The target is a bacterial DUF1330 domain-containing protein: MIKPAYWMARSQVINPAEYSEYVKRAGPASRDYGAEILSRGGRFEILEGTLQFQRFVLVKYPSFDAAMDFYHSQAYREAAAFRLSGAGINELVIVEGEDSG

The starting binder is an antibody Fv: VH: EVQLVESGGGLVQPGGSLRLSCAASGFTFSDYIMNWVRQAPGKGLEWVGEIQRKNFNYTTHYAESVKGRFTISRDDSKNSLYLQMNSLKTEDTAVYYCARREANLFGLQGVPPEPVPWGQGTTVTVSS VL: DIVMTQTPLSLSVTPGQPASISCKSSQSLEDWWGDNYLNWVLQKPGQSPQRLIYEGSNRYSGVPDRFSGSGSGTDFTLKISRVEAEDVGVYYCMQDLGRFTFGQGTKLEIK

Here is the predicted structure of the unmutated complex.
Amino acid sequence: MIKPAYWMARSQVINPAEYSEYVKRAGPASRDYGAEILSRGGRFEILEGTLQFQRFVLVKYPSFDAAMDFYHSQAYREAAAFRLSGAGINELVIVEGEDSG
Amino acid sequence: EVQLVESGGGLVQPGGSLRLSCAASGFTFSDYIMNWVRQAPGKGLEWVGEIQRKNFNYTTHYAESVKGRFTISRDDSKNSLYLQMNSLKTEDTAVYYCARREANLFGLQGVPPEPVPWGQGTTVTVSS
Amino acid sequence: DIVMTQTPLSLSVTPGQPASISCKSSQSLEDWWGDNYLNWVLQKPGQSPQRLIYEGSNRYSGVPDRFSGSGSGTDFTLKISRVEAEDVGVYYCMQDLGRFTFGQGTKLEIK
Repeated sequence: MIKPAYWMARSQVINPAEYSEYVKRAGPASRDYGAEILSRGGRFEILEGTLQFQRFVLVKYPSFDAAMDFYHSQAYREAAAFRLSGAGINELVIVEGEDSG
Repeated sequence: EVQLVESGGGLVQPGGSLRLSCAASGFTFSDYIMNWVRQAPGKGLEWVGEIQRKNFNYTTHYAESVKGRFTISRDDSKNSLYLQMNSLKTEDTAVYYCARREANLFGLQGVPPEPVPWGQGTTVTVSS
Repeated sequence: DIVMTQTPLSLSVTPGQPASISCKSSQSLEDWWGDNYLNWVLQKPGQSPQRLIYEGSNRYSGVPDRFSGSGSGTDFTLKISRVEAEDVGVYYCMQDLGRFTFGQGTKLEIK
């Protein structure tokens, strides 16, 4: 039984025009890797901490390897260039789940 | 008020050249990918090309029909977009519009911002 | 490139009657946040295109509420609840998820 994995991100947008290009490109590309969006900037509350993150994203992948393959894919790296150009501050982690899917 | 105003169109012979301009106002021009779109008489709308912002070295991409003949440039200090058209063909006869690639980050801002309206366009006629 | 297919290409409508225009894309127009980058524009005779709808269903300022957009993913619809004489022109769907592409246009005429 292959365990799912969770792509967990929090972000602060600095340049909305460039960050939008990241979002437009990364979403379609992730579908080829079985991405299932569980939360896409929905309601959130920061209960502890001082950082001013504006968006929290949770995406389920069918496996840890699928999520890592997407992260390293050419399509994702090209999309991420718009984010990494200074358009935002992201903290991104991929975590293996204990559930069966 | 956000505006895009095209200019520089005119009558030119096949094989000739023409330079179009687009003046932008009401937004931070340097932050946006910009595009040219055209419409031949009695035909639909056709994408011509795009130009990236400075952080992406102003990289350009073109429709196959104009590649090698058209060059897009921009001057961020003047809020201006340009289209240099060389080796013009009768098929290039059209009204030319500039267009901003929209950024939309609802969920962060609540309500998405309205897109920039289209300008009046500028007419290029390529005829003997 | 994302191919946009628009139907019908021509409509003749009696004033006061509804009209419906379909637009289909060759791939989903959703971004990572679930927003659909589908736009509708109207080009009235002798005029430049004017924006009607952005992101599938949002009306541009000054657009009457008789215009409504719906759909998601690959299938989108523009509806006019009651056509008026001023609505004549060519309607285009356009996507800006990728490089801009346009439907072929739908010519709306009054009968």

The site centres on a helix running from Pro16 to Arg31 of the target, with neighbouring strands supplying Arg40 and Arg55 and another helical stretch supplying Phe82. The heavy chain covers the acidic early turns, around target Glu18 and Glu21. The light chain takes the later turns, from target Val23 and Lys24 to Arg31. Numbering is sequential along each chain. All structures and binding outcomes here are computed, and none has been tested at the bench. Each candidate is made from, and compared with, the best design so far, called the template.

Heavy R53S + heavy R101K + light W33Y is predicted to bind worse than the start. The two arginines form salt bridges with target Glu18 and Glu21, while light Trp33 rests against target Val23 and Arg55. The candidate has no reliable pose, and with three contacts altered together no one mutation can take the blame.

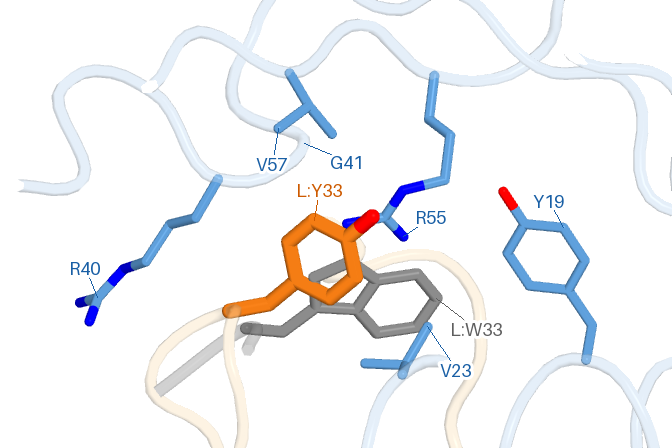
Light W33Y near target Val23, Arg55 and Val57, with the old side chain gray, the new one orange and target residues blue. Here and below, any dashes link polar atoms that lie close in one sampled model; the text follows the consensus of the predictions, so the two can differ.

Heavy R101H + light G34E is a poorer predicted binder. Histidine is shorter than arginine and mostly neutral, so it probably gives up the bridge to target Glu21. Light Gly34 only grazes target Arg40, and the model is too uncertain to say whether a glutamate could pair with it.

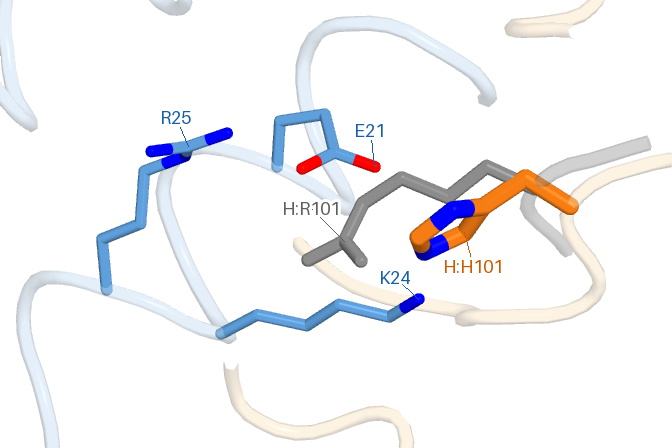
Heavy R101H, overlaid on the template's pose, beside target Glu21, Lys24 and Arg25.

Heavy D31N + heavy F56V + light W32F gives a predicted loss. Light Trp32 sits in a pocket lined by target Trp7, Tyr22, Val23, Ala26, Gly27, Ile37, Phe70 and Tyr76, and heavy Phe56 lies on target Ala81 and Phe82. Heavy Asp31 is peripheral. Shrinking both aromatics plausibly costs packing, though no dependable structure confirms it.

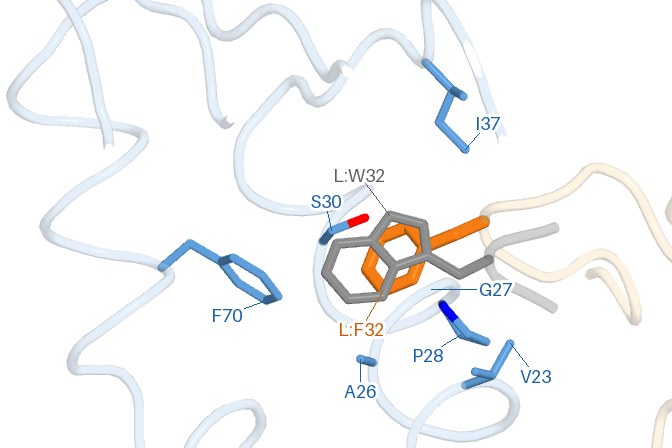
Light W32F, overlaid on the template's pose, among target Val23, Ala26, Ile37 and Phe70.

Light L97H alone is predicted to diminish binding. The leucine lies against target Lys24 and Pro28. The new contacts are uncertain, but a polar ring seems a poor match for a proline and the aliphatic stem of a lysine.

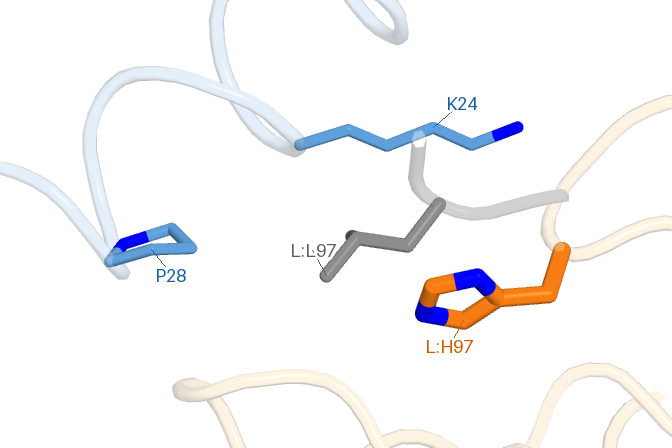
Light L97H beside target Lys24 and Pro28.

With heavy D31S + heavy R101Y + light S28A, the Fv is predicted to bind worse. Heavy Asp31 and light Ser28 make only glancing contacts, so suspicion falls on losing the charge that pairs with target Glu21. That remains an inference, as the candidate cannot be placed with confidence.

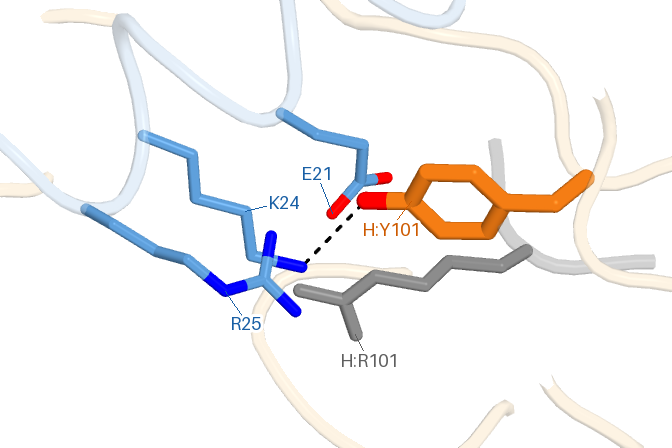
Heavy R101Y beside target Glu21, Lys24 and Arg25.

Light Y37R is a predicted loss. The tyrosine leans on target Lys24, and arginine would bring a positive charge up to that lysine. Repulsion is a reasonable explanation, although the modelled complex is too unsettled to show it.

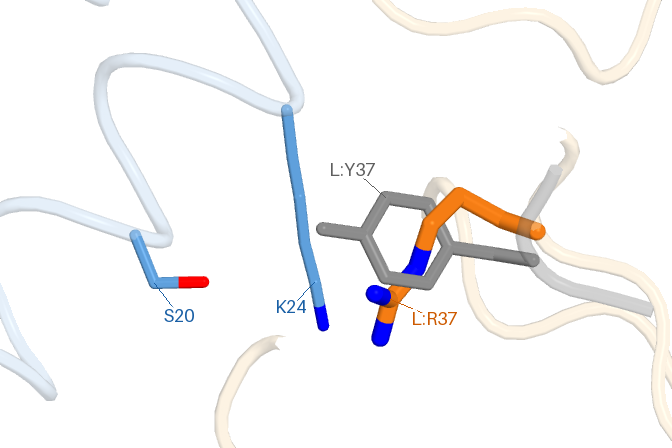
Light Y37R, overlaid on the template's pose, near target Ser20 and Lys24.

Heavy F106L + light W33Y + light G56A is predicted to bind better and becomes the template. Heavy Phe106 has no steady contact, whereas the leucine's backbone hydrogen-bonds to target Arg55. Light Tyr33 keeps the tryptophan's contacts with target Val23 and Arg55 and adds Val57. Light position 56 has no consistent partner before or after, and heavy Gln52 slips off target Phe82. The gain may come from a better fit around target Arg55, but it belongs to the set: light W33Y also appears in the first, poorer candidate.

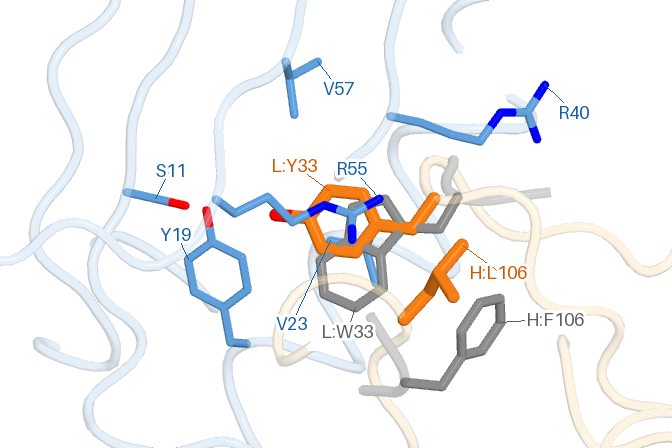
Light W33Y and heavy F106L around target Val23, Arg55 and Val57.

Heavy E102R + heavy N104G + light Y33W is a far poorer predicted binder, with no trustworthy pose. Heavy Glu102 holds target Lys24 through its backbone, so arginine would put like charges close together. Glycine in place of heavy Asn104, which brushes target Ser20, may loosen CDR-H3, and the light mutation undoes part of the preceding set.

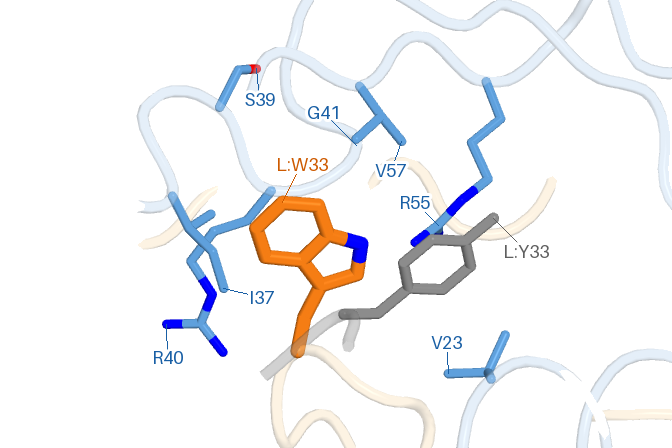
Light Y33W near target Val23, Arg40, Arg55 and Val57.

Light E30L is predicted to bind worse. The glutamate's backbone hydrogen-bonds to target Arg31, which leucine could in principle do too, and the new geometry is unresolved. The likelier cost is removing an acid from the neighbourhood of target Arg31 and Arg40.

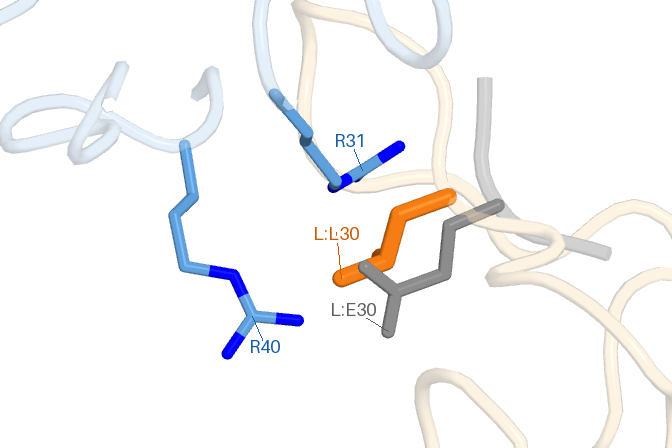
Light E30L near target Arg31 and Arg40.

Light Y37W brings a large predicted gain and is carried forward. Both rings lie against target Lys24, but the broader indole probably covers the lysine better and offers a stronger cation–π partner. That reading also fits the predicted loss with arginine here. Elsewhere, light Leu97 regains its contact with target Pro28, while heavy Leu108 leaves target Gln54.

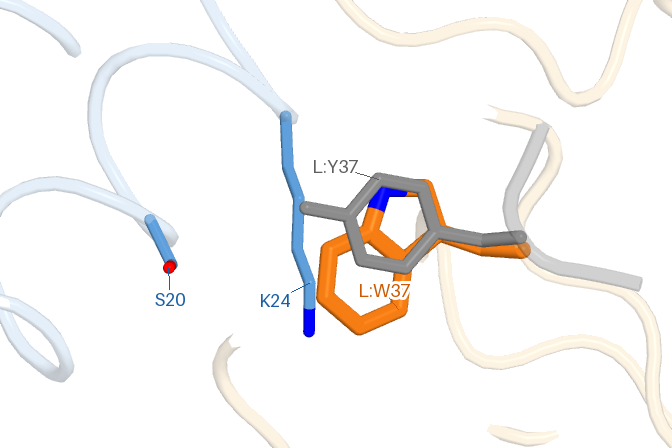
Light Y37W beside target Ser20 and Lys24.

Light W32V + light D96L is predicted to diminish binding sharply. Valine is much too small to fill the tryptophan's pocket, and leucine cannot keep the salt bridge that light Asp96 makes with target Lys24 in this template. Either could be responsible, and no credible pose emerges to separate them.

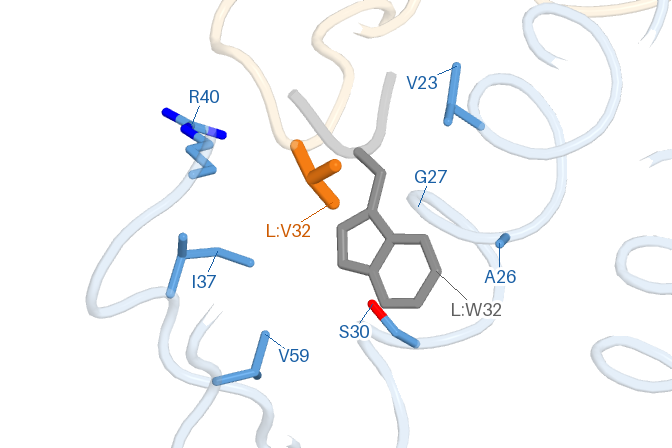
Light W32V, overlaid on the template's pose, among target Val23, Ala26, Ile37 and Val59.

Heavy F56R + heavy L106F leaves predicted binding about the same, so the template stays. Heavy Phe56 lies across target Ala81, Phe82 and Ser85. The arginine still touches target Phe82, hydrogen-bonds to the Ala81 backbone and forms a salt bridge with Glu18. Meanwhile, phenylalanine at heavy 106 gives up the leucine's current packing against target Val13 and Arg55. The two effects may cancel, or both may be small.

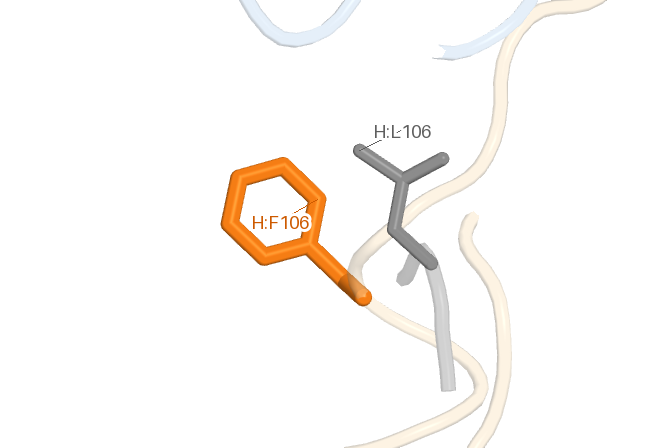
Heavy L106F, with the old binder overlaid on the new pose and no target residue near enough to draw.

Heavy Q52V + heavy G107Y + light D31H produces a large predicted loss. Light Asp31 sits against target Val23 and Lys24, where an acid should suit better than histidine. Heavy Gln52 is back on target Phe82 in this template, and heavy Gly107, though it has no steady contact, may permit a loop shape that tyrosine resists. Without a reliable complex, all three remain suspects.

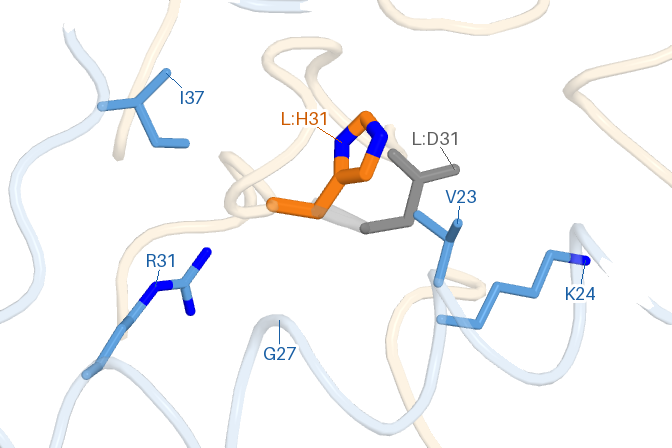
Light D31H near target Val23, Lys24, Gly27 and Arg31.

Heavy E102K + heavy L108H + light Y33D is predicted to bind far worse, and its placement is uncertain. Again a positive side chain replaces heavy Glu102 near target Lys24. Aspartate at light 33 might seem a partner for target Arg55, but it removes the ring that covers Val23. Heavy Leu108 has only a marginal contact to lose.

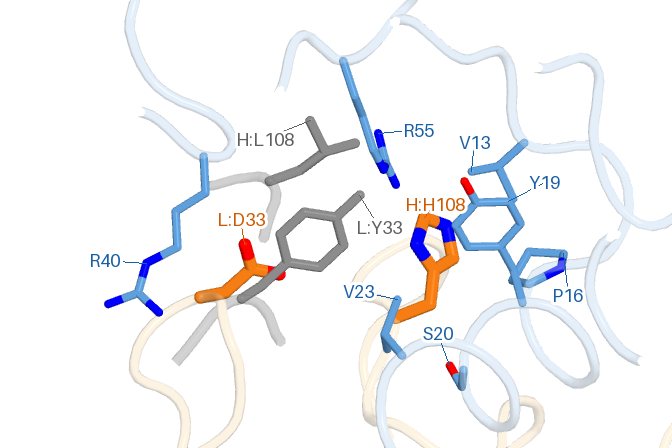
Light Y33D and heavy L108H, overlaid on the template's pose, near target Val13, Val23 and Arg55.

Heavy I33V + light Y33E + light L97H is a much poorer predicted binder. It trims the isoleucine resting on target Glu21, puts an acid beside target Val23, and repeats a histidine that is unfavourable by itself. These costs may add up, though the new contacts cannot be read reliably.

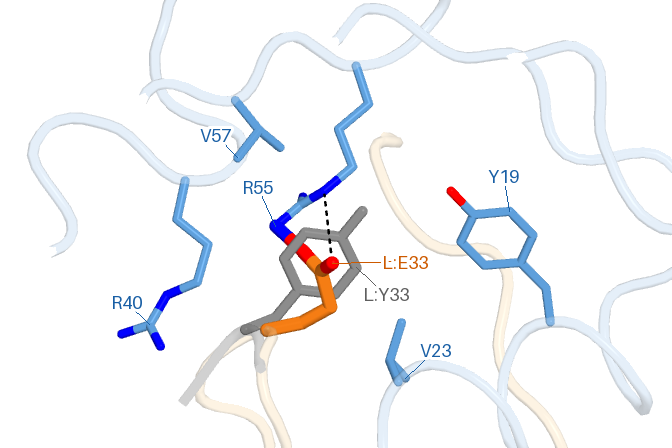
Light Y33E near target Tyr19, Val23 and Arg55.

Light Y33L makes no appreciable difference to predicted binding, and the template keeps its tyrosine. Leucine touches the same target residues, Val23 and Arg55. This suggests that the position needs nonpolar bulk, with the aromatic ring and hydroxyl dispensable.

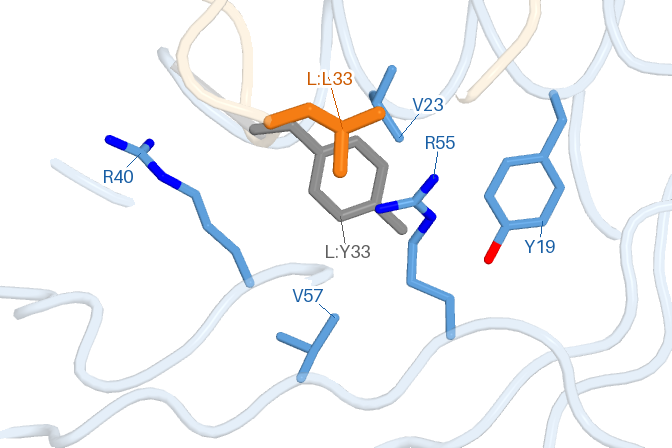
Light Y33L near target Val23, Arg55 and Val57.

For heavy R101K + heavy L106E + light W32F, the predicted loss is large. Lysine keeps the charge but lacks the forked guanidinium that engages target Glu21. Glutamate replaces a leucine lying on target Val13 and Arg55, and phenylalanine probably underfills the tryptophan's pocket. The model settles on no convincing pose, so their shares are unknown.

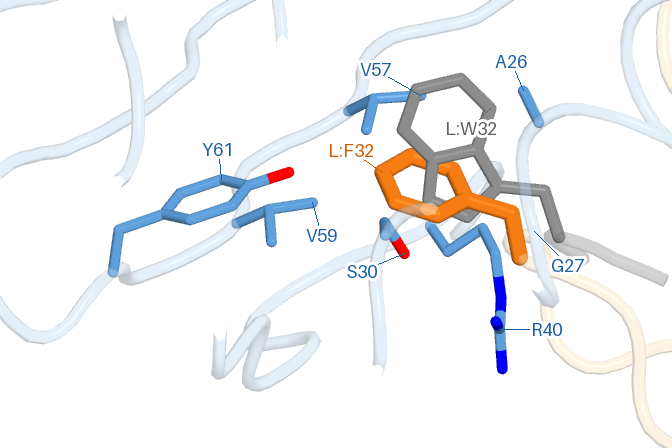
Light W32F near target Ala26, Gly27, Val57 and Val59.

Heavy R53S + light S28D is predicted to boost binding and becomes the template. Light Ser28 merely brushes target Arg31, whereas the aspartate lies against it and forms a salt bridge. Heavy Arg53 by now touches target Glu18 without its original bridge, so serine may sacrifice little, and heavy Phe56 picks up contact with that glutamate. The new charge pair is an attractive explanation, but neither mutation is tested alone.

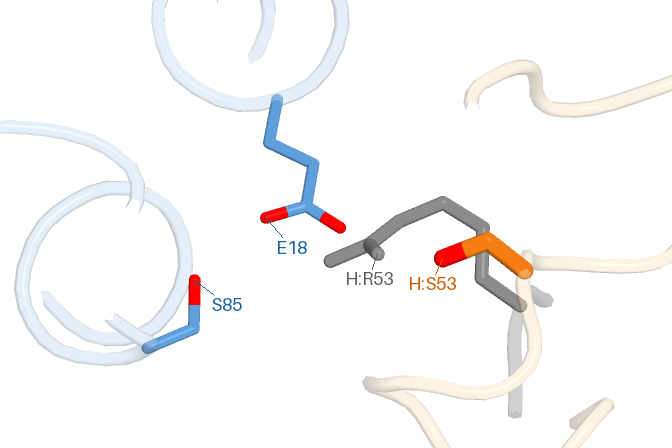
Heavy R53S near target Glu18 and Ser85.

This candidate is the best of the series and a far better predicted binder than the start, with a confidently modelled interface. It carries heavy R53S + heavy F106L + light S28D + light W33Y + light Y37W + light G56A.

Its sequence is: VH: EVQLVESGGGLVQPGGSLRLSCAASGFTFSDYIMNWVRQAPGKGLEWVGEIQSKNFNYTTHYAESVKGRFTISRDDSKNSLYLQMNSLKTEDTAVYYCARREANLLGLQGVPPEPVPWGQGTTVTVSS VL: DIVMTQTPLSLSVTPGQPASISCKSSQDLEDWYGDNWLNWVLQKPGQSPQRLIYEASNRYSGVPDRFSGSGSGTDFTLKISRVEAEDVGVYYCMQDLGRFTFGQGTKLEIK

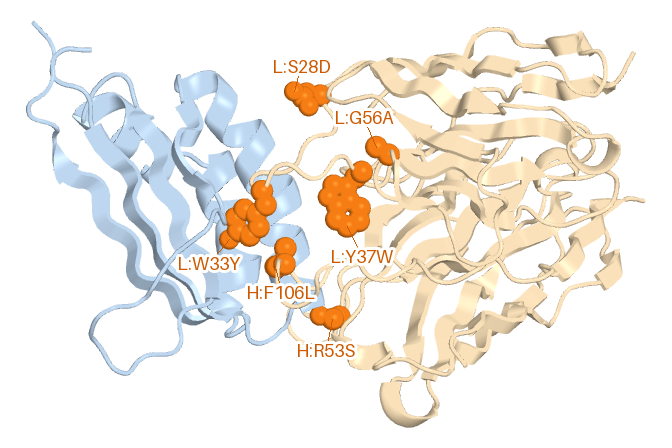
The whole final complex, with the target pale blue, the binder pale orange and side chains that differ from the start as orange spheres.

Against this target, the predictions favor a light chain that grips the helix with large nonpolar side chains. The clearest preference is tryptophan at light 37, over target Lys24, with leucine at light 97 reaching target Pro28. Light Trp32 fills the pocket beside the helix, and every candidate that shrinks it fares worse, although each carries other mutations too. Light 33 accepts tyrosine or leucine against target Val23 and Arg55.

Around that core, the predictions favor complementary charge. Acids at light 28, 30 and 96 pair with target Arg31, Arg40 and Lys24 respectively, while heavy Arg101 pairs with target Glu21. Heavy 53, 56 and 106 look more negotiable. Single mutations argue against arginine at light 37, histidine at light 97 and leucine at light 30. Combined mutations warn, less firmly, against replacing heavy Arg101, placing a positive charge at heavy 102, removing the acid at light 31 or 96, and putting an acid at light 33.